Reshaping a nanobody against an actinomycete PIN domain

The surface this nanobody covered was a mixed one: greasy leucine, alanine and proline side chains, broken up by serines, glycines and an occasional charged or aromatic residue. It belonged to a PIN domain-containing protein from Actinomycetes, and PIN domains are best known as nucleases that cut RNA. Everything reported here, structures and outcomes alike, came from computed predictions and not from laboratory measurement.

Target sequence: MGVTWLLDTHVLLWLLSDPGRLPETWRTRLADPGSTLVVSAASALEVATKERLGKLRVPGLVAGWDAHLRSAGMDPLSITSRHATVAGTLDWEHRDPFDRLLVAQAQCEAHTLLTVDRTILAYSDVATATW

Starting nanobody: QVQLQESGGGLVQAGGSLRLSCAASGRPRLLYAMGWFRQAPGKEREFVAAIRVISGSTKYVDSVKGRFTISRDNSKNTVYLEMNSLKPEDTAVYYCGAMRPSSSFSTSPSAYNYWGQGTQVTVSS

This is the structural model for those sequences.
Amino acid sequence: MGVTWLLDTHVLLWLLSDPGRLPETWRTRLADPGSTLVVSAASALEVATKERLGKLRVPGLVAGWDAHLRSAGMDPLSITSRHATVAGTLDWEHRDPFDRLLVAQAQCEAHTLLTVDRTILAYSDVATATW
Amino acid sequence: QVQLQESGGGLVQAGGSLRLSCAASGRPRLLYAMGWFRQAPGKEREFVAAIRVISGSTKYVDSVKGRFTISRDNSKNTVYLEMNSLKPEDTAVYYCGAMRPSSSFSTSPSAYNYWGQGTQVTVSS
């Protein structure tokens, strides 16, 4: 059966630019034709913002964002008003808006969020996978 | 699985030019690099040129530097090899290779996971 993965921002960046950070088992699983890879607009905003602020260097990725996703066969996920209102009202003390949006989208779309972020993994009200 | 399809090979006189294309298909298409390799009869498959998918960084074997150019269309998973000033020693079957997400940008054929069927390039004197 196919599995739909919503990628957190760091997992996306590693998969595209620094895949040695992922275990070989996960690189194989994510490449499997049964996998659907979903990338949130929240990640696009996070990456673009951090690069502008000098907190992240990913040459060529922001300028060609949609083309890179399309080229990799990844599905972009827009942020809707429902995603935003759920994110804003999560019963969760974590304040990072990008993480809150990803969690809200995973809940709303019934996707499994692939992440290694311990703060997200500790939040019990979202389906996650990790290594 | 990722599938690769080459095109653009043929017969050309020495000094001539050819443009090879390689289109990748499949979903997902998680590729770190794409490249061109060539194999003459009785010889091992040799590296020609490669390009990193995201960064666009390139590598070339010394014998083709200044004559061949690898490029990639970001909107398609397609890589091109512009071959100029062709010599008879460039005659070979040219193969497109693609590398799954990897820790290094290798020029070794063993680092490439997907291969096309090859396209013949013949340079006559």
């Amino acid at each position: 059966m196919g599995v739909t993965w919503l990628l957190d921002t760091h997992v996306l960046l590693w998969l595209l630019s620094d895949p040695g950070r992922l275990p070989e088992t996960w690189r194989t699983r994510l490449a499997d034709p049964g996998s659907t890879l979903v990338v949130s607009a929240a990640s696009a905003l996070e990456v673009a913002t951090k690069e502008r602020l000098g907190k992240l260097r990913v040459p060529g990725l922001v300028a060609g964002w949609d083309a890179h996703l399309r080229s990799a066969g990844m599905d972009p996920l827009s942020i809707t008003s429902r995603h935003a209102t759920v994110a804003g009202t999560l019963d969760w003390e974590h304040r990072d808006p990008f993480d809150r949006l990803l969690v809200a989208q995973a809940q709303c779309e019934a996707h499994t969020l692939l992440t290694v972020d311990r703060t997200i993994l500790a939040y019990s009200d979202v389906a996650t996978a990790t290594w | 699985q990722v599938q690769l399809q080459e095109s653009g090979g043929g017969l050309v006189q020495a000094g001539g030019s050819l443009r090879l294309s390689c289109a990748a298909s499949g979903r997902p298409r998680l590729l770190y690099a794409m490249g061109w390799f060539r194999q003459a009869p009785g010889k091992e498959r040799e590296f020609v040129a490669a390009i990193r998918v995201i960064s666009g960084s390139t590598k070339y074997v010394d014998s083709v530097k200044g004559r061949f150019t690898i490029s990639r269309d970001n909107s398609k998973n397609t890589v091109y090899l512009e071959m100029n000033s062709l010599k008879p020693e460039d005659t070979a079957v040219y193969y497109c290779g693609a590398m799954r997400p990897s820790s290094s940008f290798s020029t070794s054929p063993s680092a490439y996971n997907y291969w096309g069927q090859g396209t013949q390039v013949t340079v006559s004197s």

Residues were numbered sequentially along each chain, so the nanobody numbers do not follow an antibody scheme. The target surface was built from helix residues such as Leu15, Leu16, Pro19, Ala31, His68 and Ala72, with loop residues including Pro33, Pro59, Gly73 and Met74 around them.

In the starting model, the nanobody's first binding loop (CDR1) did much of the work. Its Arg27 formed a salt bridge with target Asp75, its Arg29 hydrogen-bonded to the backbone of target Arg70 and Ser71, and its Leu30 lay among target Leu15, Leu30, Ala31 and Leu37. Tyr32 sat against target Pro19. From CDR2, Ile54 met target Leu16 and His68, and from CDR3, Pro101 met target Leu15 and Pro19. This was the first incumbent. Each candidate changed one or two residues of whichever design was the incumbent at the time.

1. The first candidate carried Pro101 to Asp, in CDR3, and the substitution was expected to hurt badly. In the incumbent, Pro101 rested on target Leu15 and Pro19, while its backbone hydrogen-bonded to target Arg27. With Asp there, the model could not settle on a reliable placement. A likely reason is that a charged side chain was a poor match for those two nonpolar neighbors. The incumbent stayed.

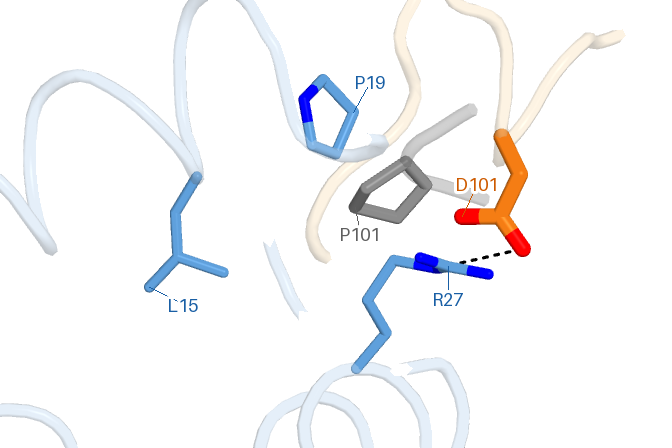
Pro101 to Asp on the nanobody, with the old side chain in gray, the new one in orange, and target residues Leu15, Pro19 and Arg27 in blue. These views use one predicted model apiece and draw its polar contacts as dashes; the text goes by what most predictions agree on, which may be fewer bonds.

2. Next came a pair, Arg27 to Asn in CDR1 and Ser102 to Ile in CDR3. Together they were expected to hurt badly. Arg27 had bonded to the backbone of target Gly73 and paired with the negative charge of target Asp75; Ser102 had only grazed target Pro19 and Gly20. No trustworthy interface was predicted for the double variant. Asn is neutral and could not replace the salt bridge, which may have mattered, but the pair was never separated, so neither substitution can be blamed alone. The incumbent stood.

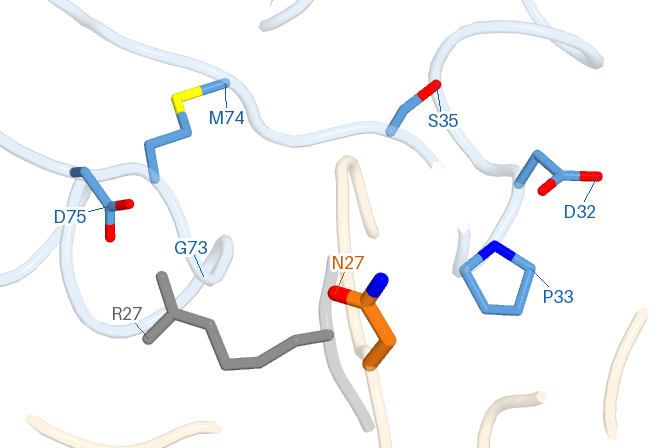
Arg27 to Asn, laid onto the earlier design's pose, near target residues Asp32, Pro33, Ser35, Gly73, Met74 and Asp75.

3. The third candidate returned to CDR3 with Pro101 to Leu, and this too was expected to hurt, though less severely than Asp had at the same position. The same contacts were at stake: target Leu15 and Pro19 beside the side chain, and target Arg27 bonded to the backbone. Leu is nonpolar, yet the predicted interface was still lost. Greasiness alone was apparently not enough here, and the bulkier, more flexible side chain may have fitted less well. The incumbent was unchanged.

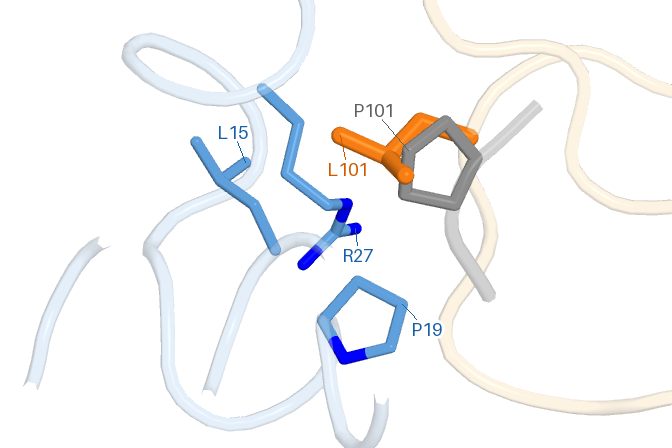
Pro101 to Leu, shown with target residues Leu15, Pro19 and Arg27.

4. Tyr32 to Arg, in CDR1, was the fourth candidate, and a large loss was expected from it. In the incumbent, the ring of Tyr32 sat against target Pro19. Arg brought length and positive charge but no aromatic ring, and the model no longer held a dependable pose. Losing the ring's contact with proline is a plausible cause. The incumbent remained.

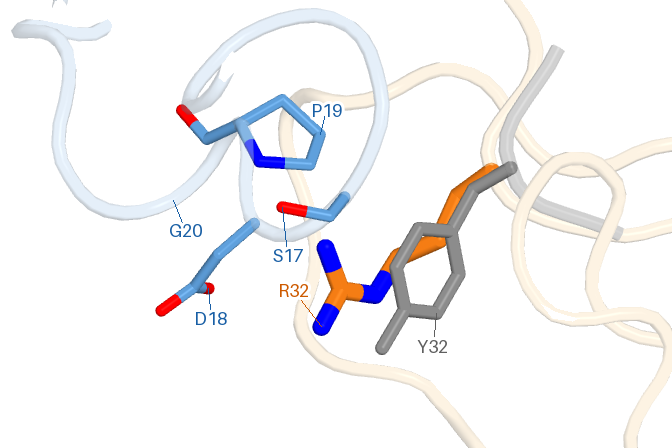
Tyr32 to Arg, shown with target residues Ser17, Asp18, Pro19 and Gly20.

5. The same position was then tried with Tyr32 to Gln. This substitution was also expected to hurt badly. Gln is polar like the tyrosine hydroxyl, but uncharged and without a ring, and again the contact with target Pro19 was not recovered in any confident arrangement. Since Arg and Gln both failed in the predictions, the missing aromatic ring is the simplest shared explanation. The incumbent held its place.

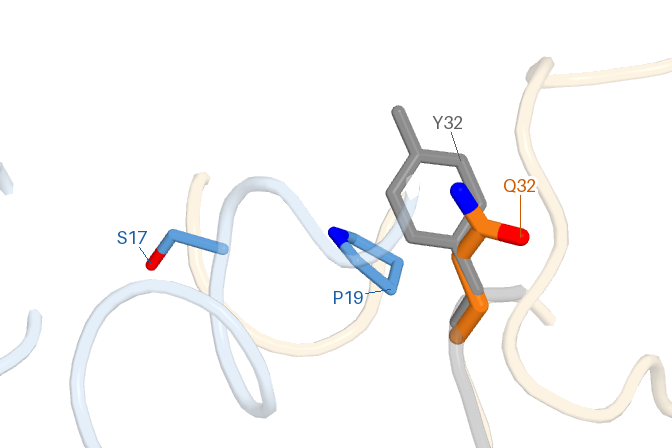
Tyr32 to Gln, shown with target residues Ser17 and Pro19.

6. The sixth candidate carried Arg100 to Leu, in CDR3, and was expected to help. It became the new incumbent. Arg100 had only brushed target Thr28, and Leu100 made no lasting contact with the target at all, so the direct contacts do not explain the gain. The changes appeared in CDR1: Arg29 now lay against target Pro33 and paired backbone to backbone with target Ser71, while Leu30 gave up target Leu30, Ala31 and Leu37 and picked up Ala72.

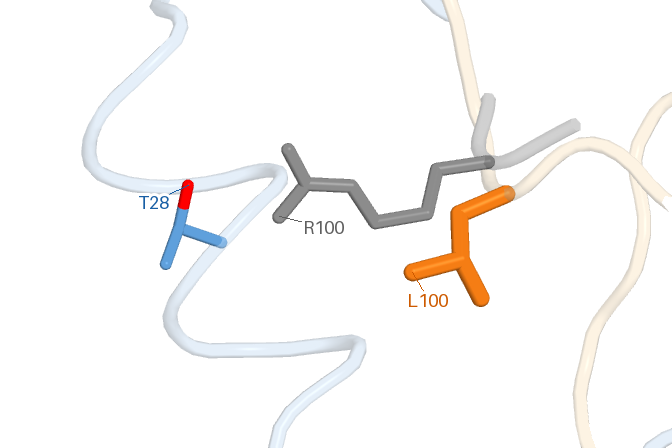
Arg100 to Leu, shown with target residue Thr28.

7. With Leu100 in place, the next candidate took Arg52 to Ser, in CDR2. It was expected to hurt badly. The Arg52 side chain had been hydrogen-bonded to the backbone of target Ser17. Ser can form hydrogen bonds too, but it is much shorter and carries no charge, so it probably could not reach as Arg did. The model gave no reliable interface, and the incumbent was kept.

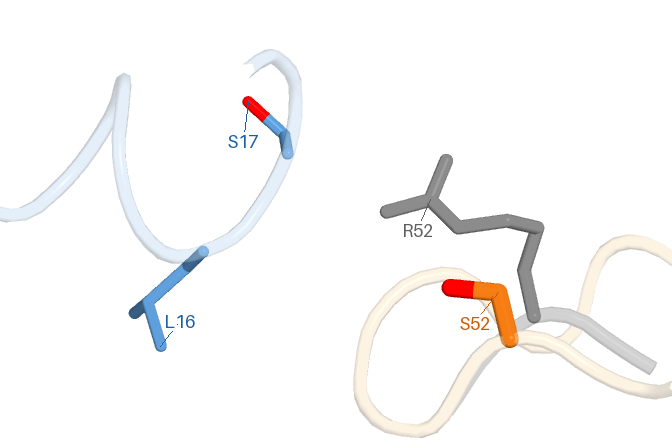
Arg52 to Ser, shown with target residues Leu16 and Ser17.

8. Another pair followed: Ile54 to Met in CDR2 and Pro101 to Tyr in CDR3. The combination was expected to hurt badly. In the incumbent, Ile54 touched target Leu16, Leu61 and His68, and Pro101 touched target Leu15 and Pro19. Neither set of contacts survived in a confident model. Both replacements were larger than the originals, so crowding is possible, but the two effects cannot be told apart. The incumbent stayed.

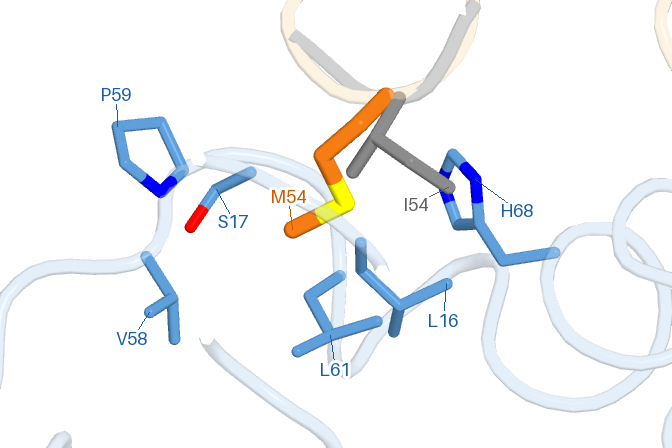
Ile54 to Met, shown with target residues Leu16, Ser17, Val58, Pro59, Leu61 and His68.

9. Arg52 to Ile brought the talk back to CDR2, and a large loss was expected once more. Ile is nonpolar and has no group able to replace the side chain's hydrogen bond to the backbone of target Ser17. As with Ser at this position, the binding pose became unreliable. Loss of a long, positively charged side chain fits both results. The incumbent was not displaced.

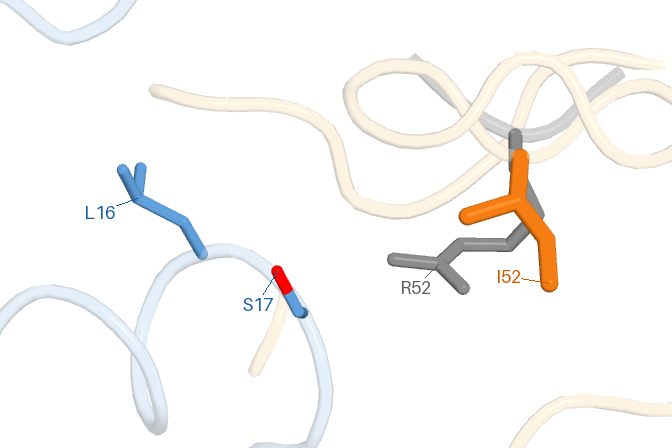
Arg52 to Ile, shown with target residues Leu16 and Ser17.

10. In CDR1, Leu30 to Phe was expected to hurt badly. Leu30 was by now nestled among target Leu15, Ala72 and Met74. Phe is also nonpolar, yet the model lost confidence in the interface, perhaps because the larger ring did not fit where Leu had. The incumbent carried on.

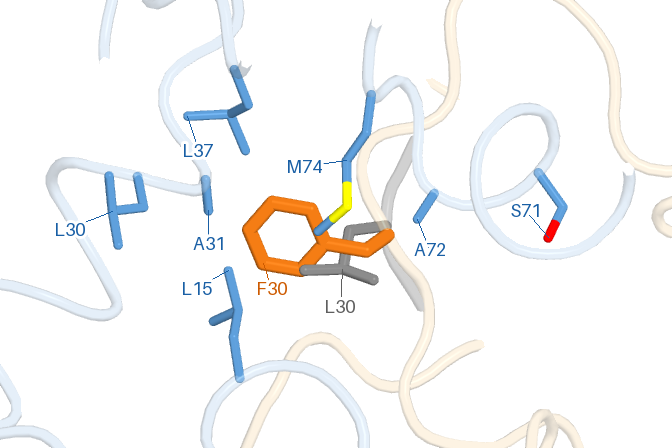
Leu30 to Phe, shown with target residues Leu15, Leu30, Ala31, Leu37, Ser71, Ala72 and Met74.

11. Leu30 to Asp came next, at the same spot, and it too was expected to hurt badly. Here the likely reason was more direct: a negative charge was placed where target Leu15, Ala72 and Met74 had surrounded a nonpolar side chain. No dependable pose emerged, and the incumbent stayed as it was.

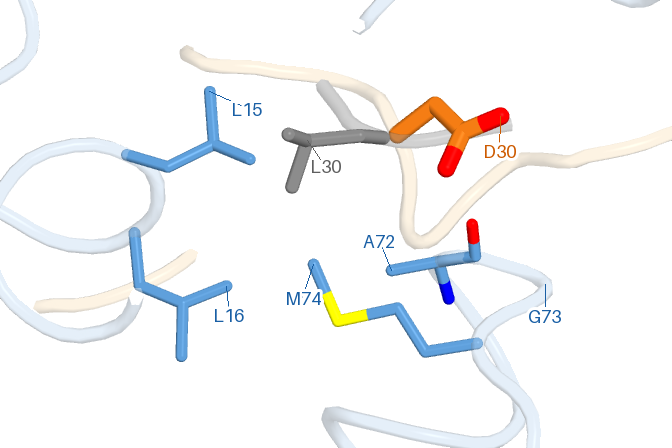
Leu30 to Asp, laid onto the earlier design's pose, near target residues Leu15, Leu16, Ala72, Gly73 and Met74.

12. The twelfth candidate, Arg29 to Ser in CDR1, was expected to hurt badly, but this time the contacts could be followed. Arg29 had hydrogen-bonded to the backbone of target Ala31, lain against Pro33 and paired through its backbone with Ser71. Ser29 only skimmed target Ser71, Ala72 and Gly73. Nearby, Leu30 lost Ala72 and Met74, and Ile54 lost Leu61; a new bond from nanobody Arg72 to target Ser71 did not make up for it. The short, neutral side chain probably could not span what Arg had. The incumbent remained.

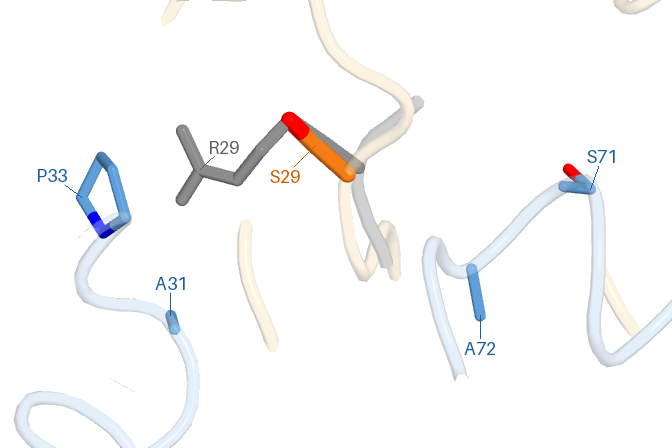
Arg29 to Ser, shown with target residues Ala31, Pro33, Ser71 and Ala72.

13. Pro101 to Thr gave CDR3 another test, and the prediction was again of serious harm. Thr is modest in size but polar, and the packing of Pro101 against target Leu15 and Pro19 was not reproduced with any confidence. Asp, Leu and Thr had now each fallen short alone, which suggests that proline's own compact, rigid shape mattered. The incumbent was retained.

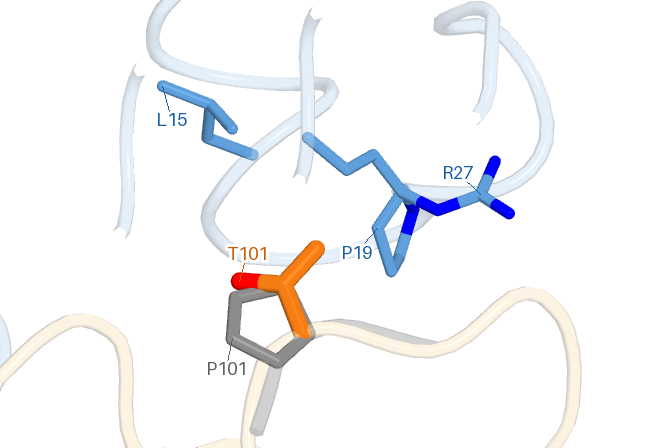
Pro101 to Thr, shown with target residues Leu15, Pro19 and Arg27.

14. Ser55 to Gly, in CDR2, was expected to help, and it replaced the incumbent. Both Ser55 and Gly55 made only slight contact with target Pro59, so the site itself does not account for the gain. Elsewhere, Arg52 moved its hydrogen bond from the backbone of target Ser17 to that of Leu16, Ile54 lost Leu61, and framework residue Asn74 came to rest on target Ala67 and His68.

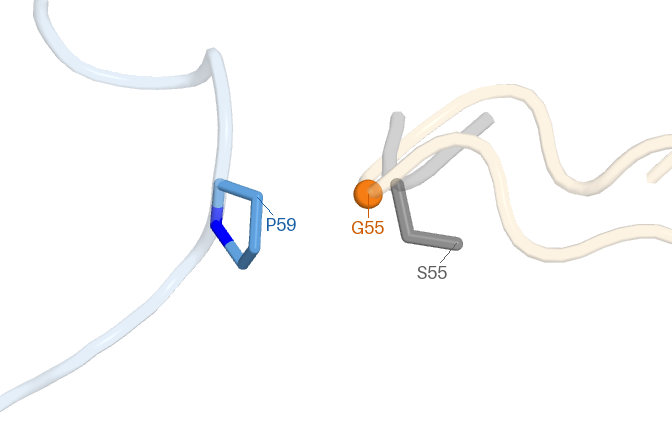
Ser55 to Gly, shown with target residue Pro59.

15. On that background, Ile54 to Val was expected to help as well, and the incumbent changed again. Ile54 had touched target Leu16 and His68; Val54 kept Leu16 but not His68. The gains lay nearby, with Arg52 bonding again to the backbone of target Ser17 and Pro101 reaching Ala31. Val is slightly smaller but equally nonpolar, which may have let the neighbors settle better.

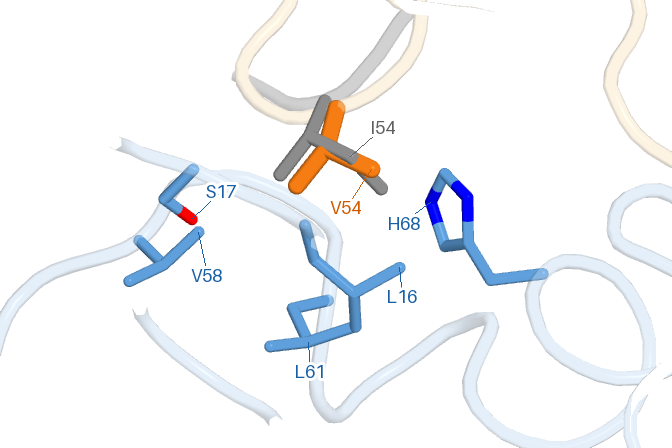
Ile54 to Val, shown with target residues Leu16, Ser17, Val58, Leu61 and His68.

16. The last candidate paired Leu31 to Phe in CDR1 with Arg52 to Lys in CDR2. Together they were expected to help, and this design took over as incumbent. Position 31 had no lasting target contact before or after. Arg52 had bonded to the backbone of target Leu16 and Ser17, whereas Lys52 only grazed Ser17. Framework Asn77 gained contact with target Ser71. The contacts do not explain the improvement, and the credit cannot be divided, though Lys did preserve the positive charge that Ser and Ile lacked.

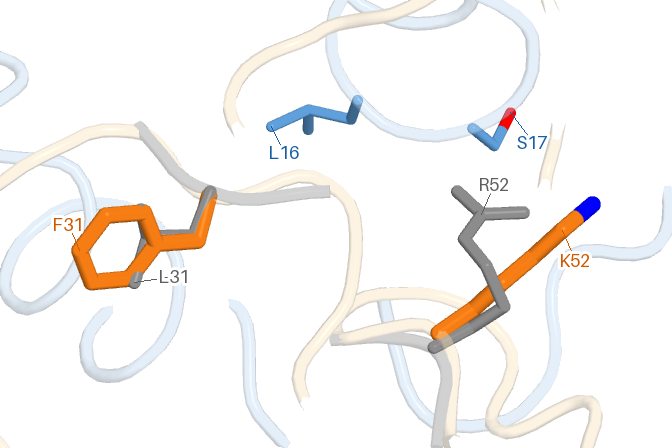
Arg52 to Lys and Leu31 to Phe, shown with target residues Leu16 and Ser17.

That sixteenth design was the best of the series, and it was expected to be a large improvement on the start. It carried five substitutions: Leu31 to Phe, Arg52 to Lys, Ile54 to Val, Ser55 to Gly and Arg100 to Leu.

Final nanobody: QVQLQESGGGLVQAGGSLRLSCAASGRPRLFYAMGWFRQAPGKEREFVAAIKVVGGSTKYVDSVKGRFTISRDNSKNTVYLEMNSLKPEDTAVYYCGAMLPSSSFSTSPSAYNYWGQGTQVTVSS

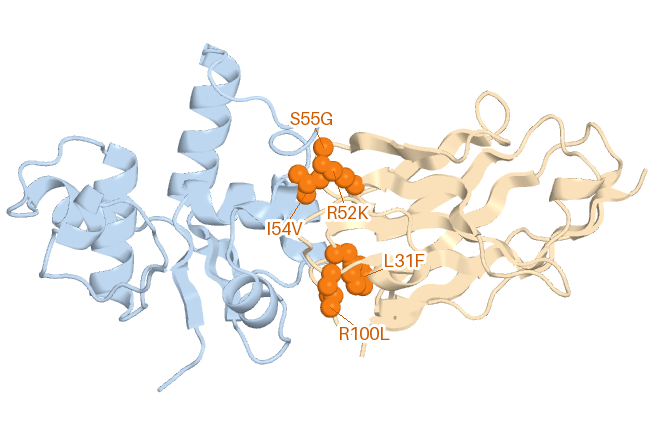
The whole final complex, with the target in pale blue, the nanobody in pale orange, and side chains that differ from the start as orange spheres.

What, then, did this target want from a binder? The predictions favored a compact nonpolar core. Leu30 suited target Leu15, Ala72 and Met74, and neither the larger Phe nor the charged Asp could stand in for it. Pro101 suited target Leu15 and Pro19, and Asp, Leu and Thr each did worse. Position 54 took a branched nonpolar residue, with Val favored over Ile; Met was seen only alongside another substitution, so its own effect is open. Tyr32 was best left aromatic against target Pro19.

Around that core, the predictions favored long, positively charged side chains. Arg29 reached the target backbone in a way Ser did not. Position 52 tolerated Arg or Lys but not Ser or Ile, although Lys was tested only with Phe31. Arg27 is probably worth keeping, but its loss was examined only together with Ser102 to Ile. Gly55 and Leu100 were favored for reasons the contacts did not reveal.

The things to avoid were charge in the nonpolar core, extra bulk at position 30, and short or neutral replacements at positions 29 and 52. Whether the final nanobody truly binds remains a question for the bench.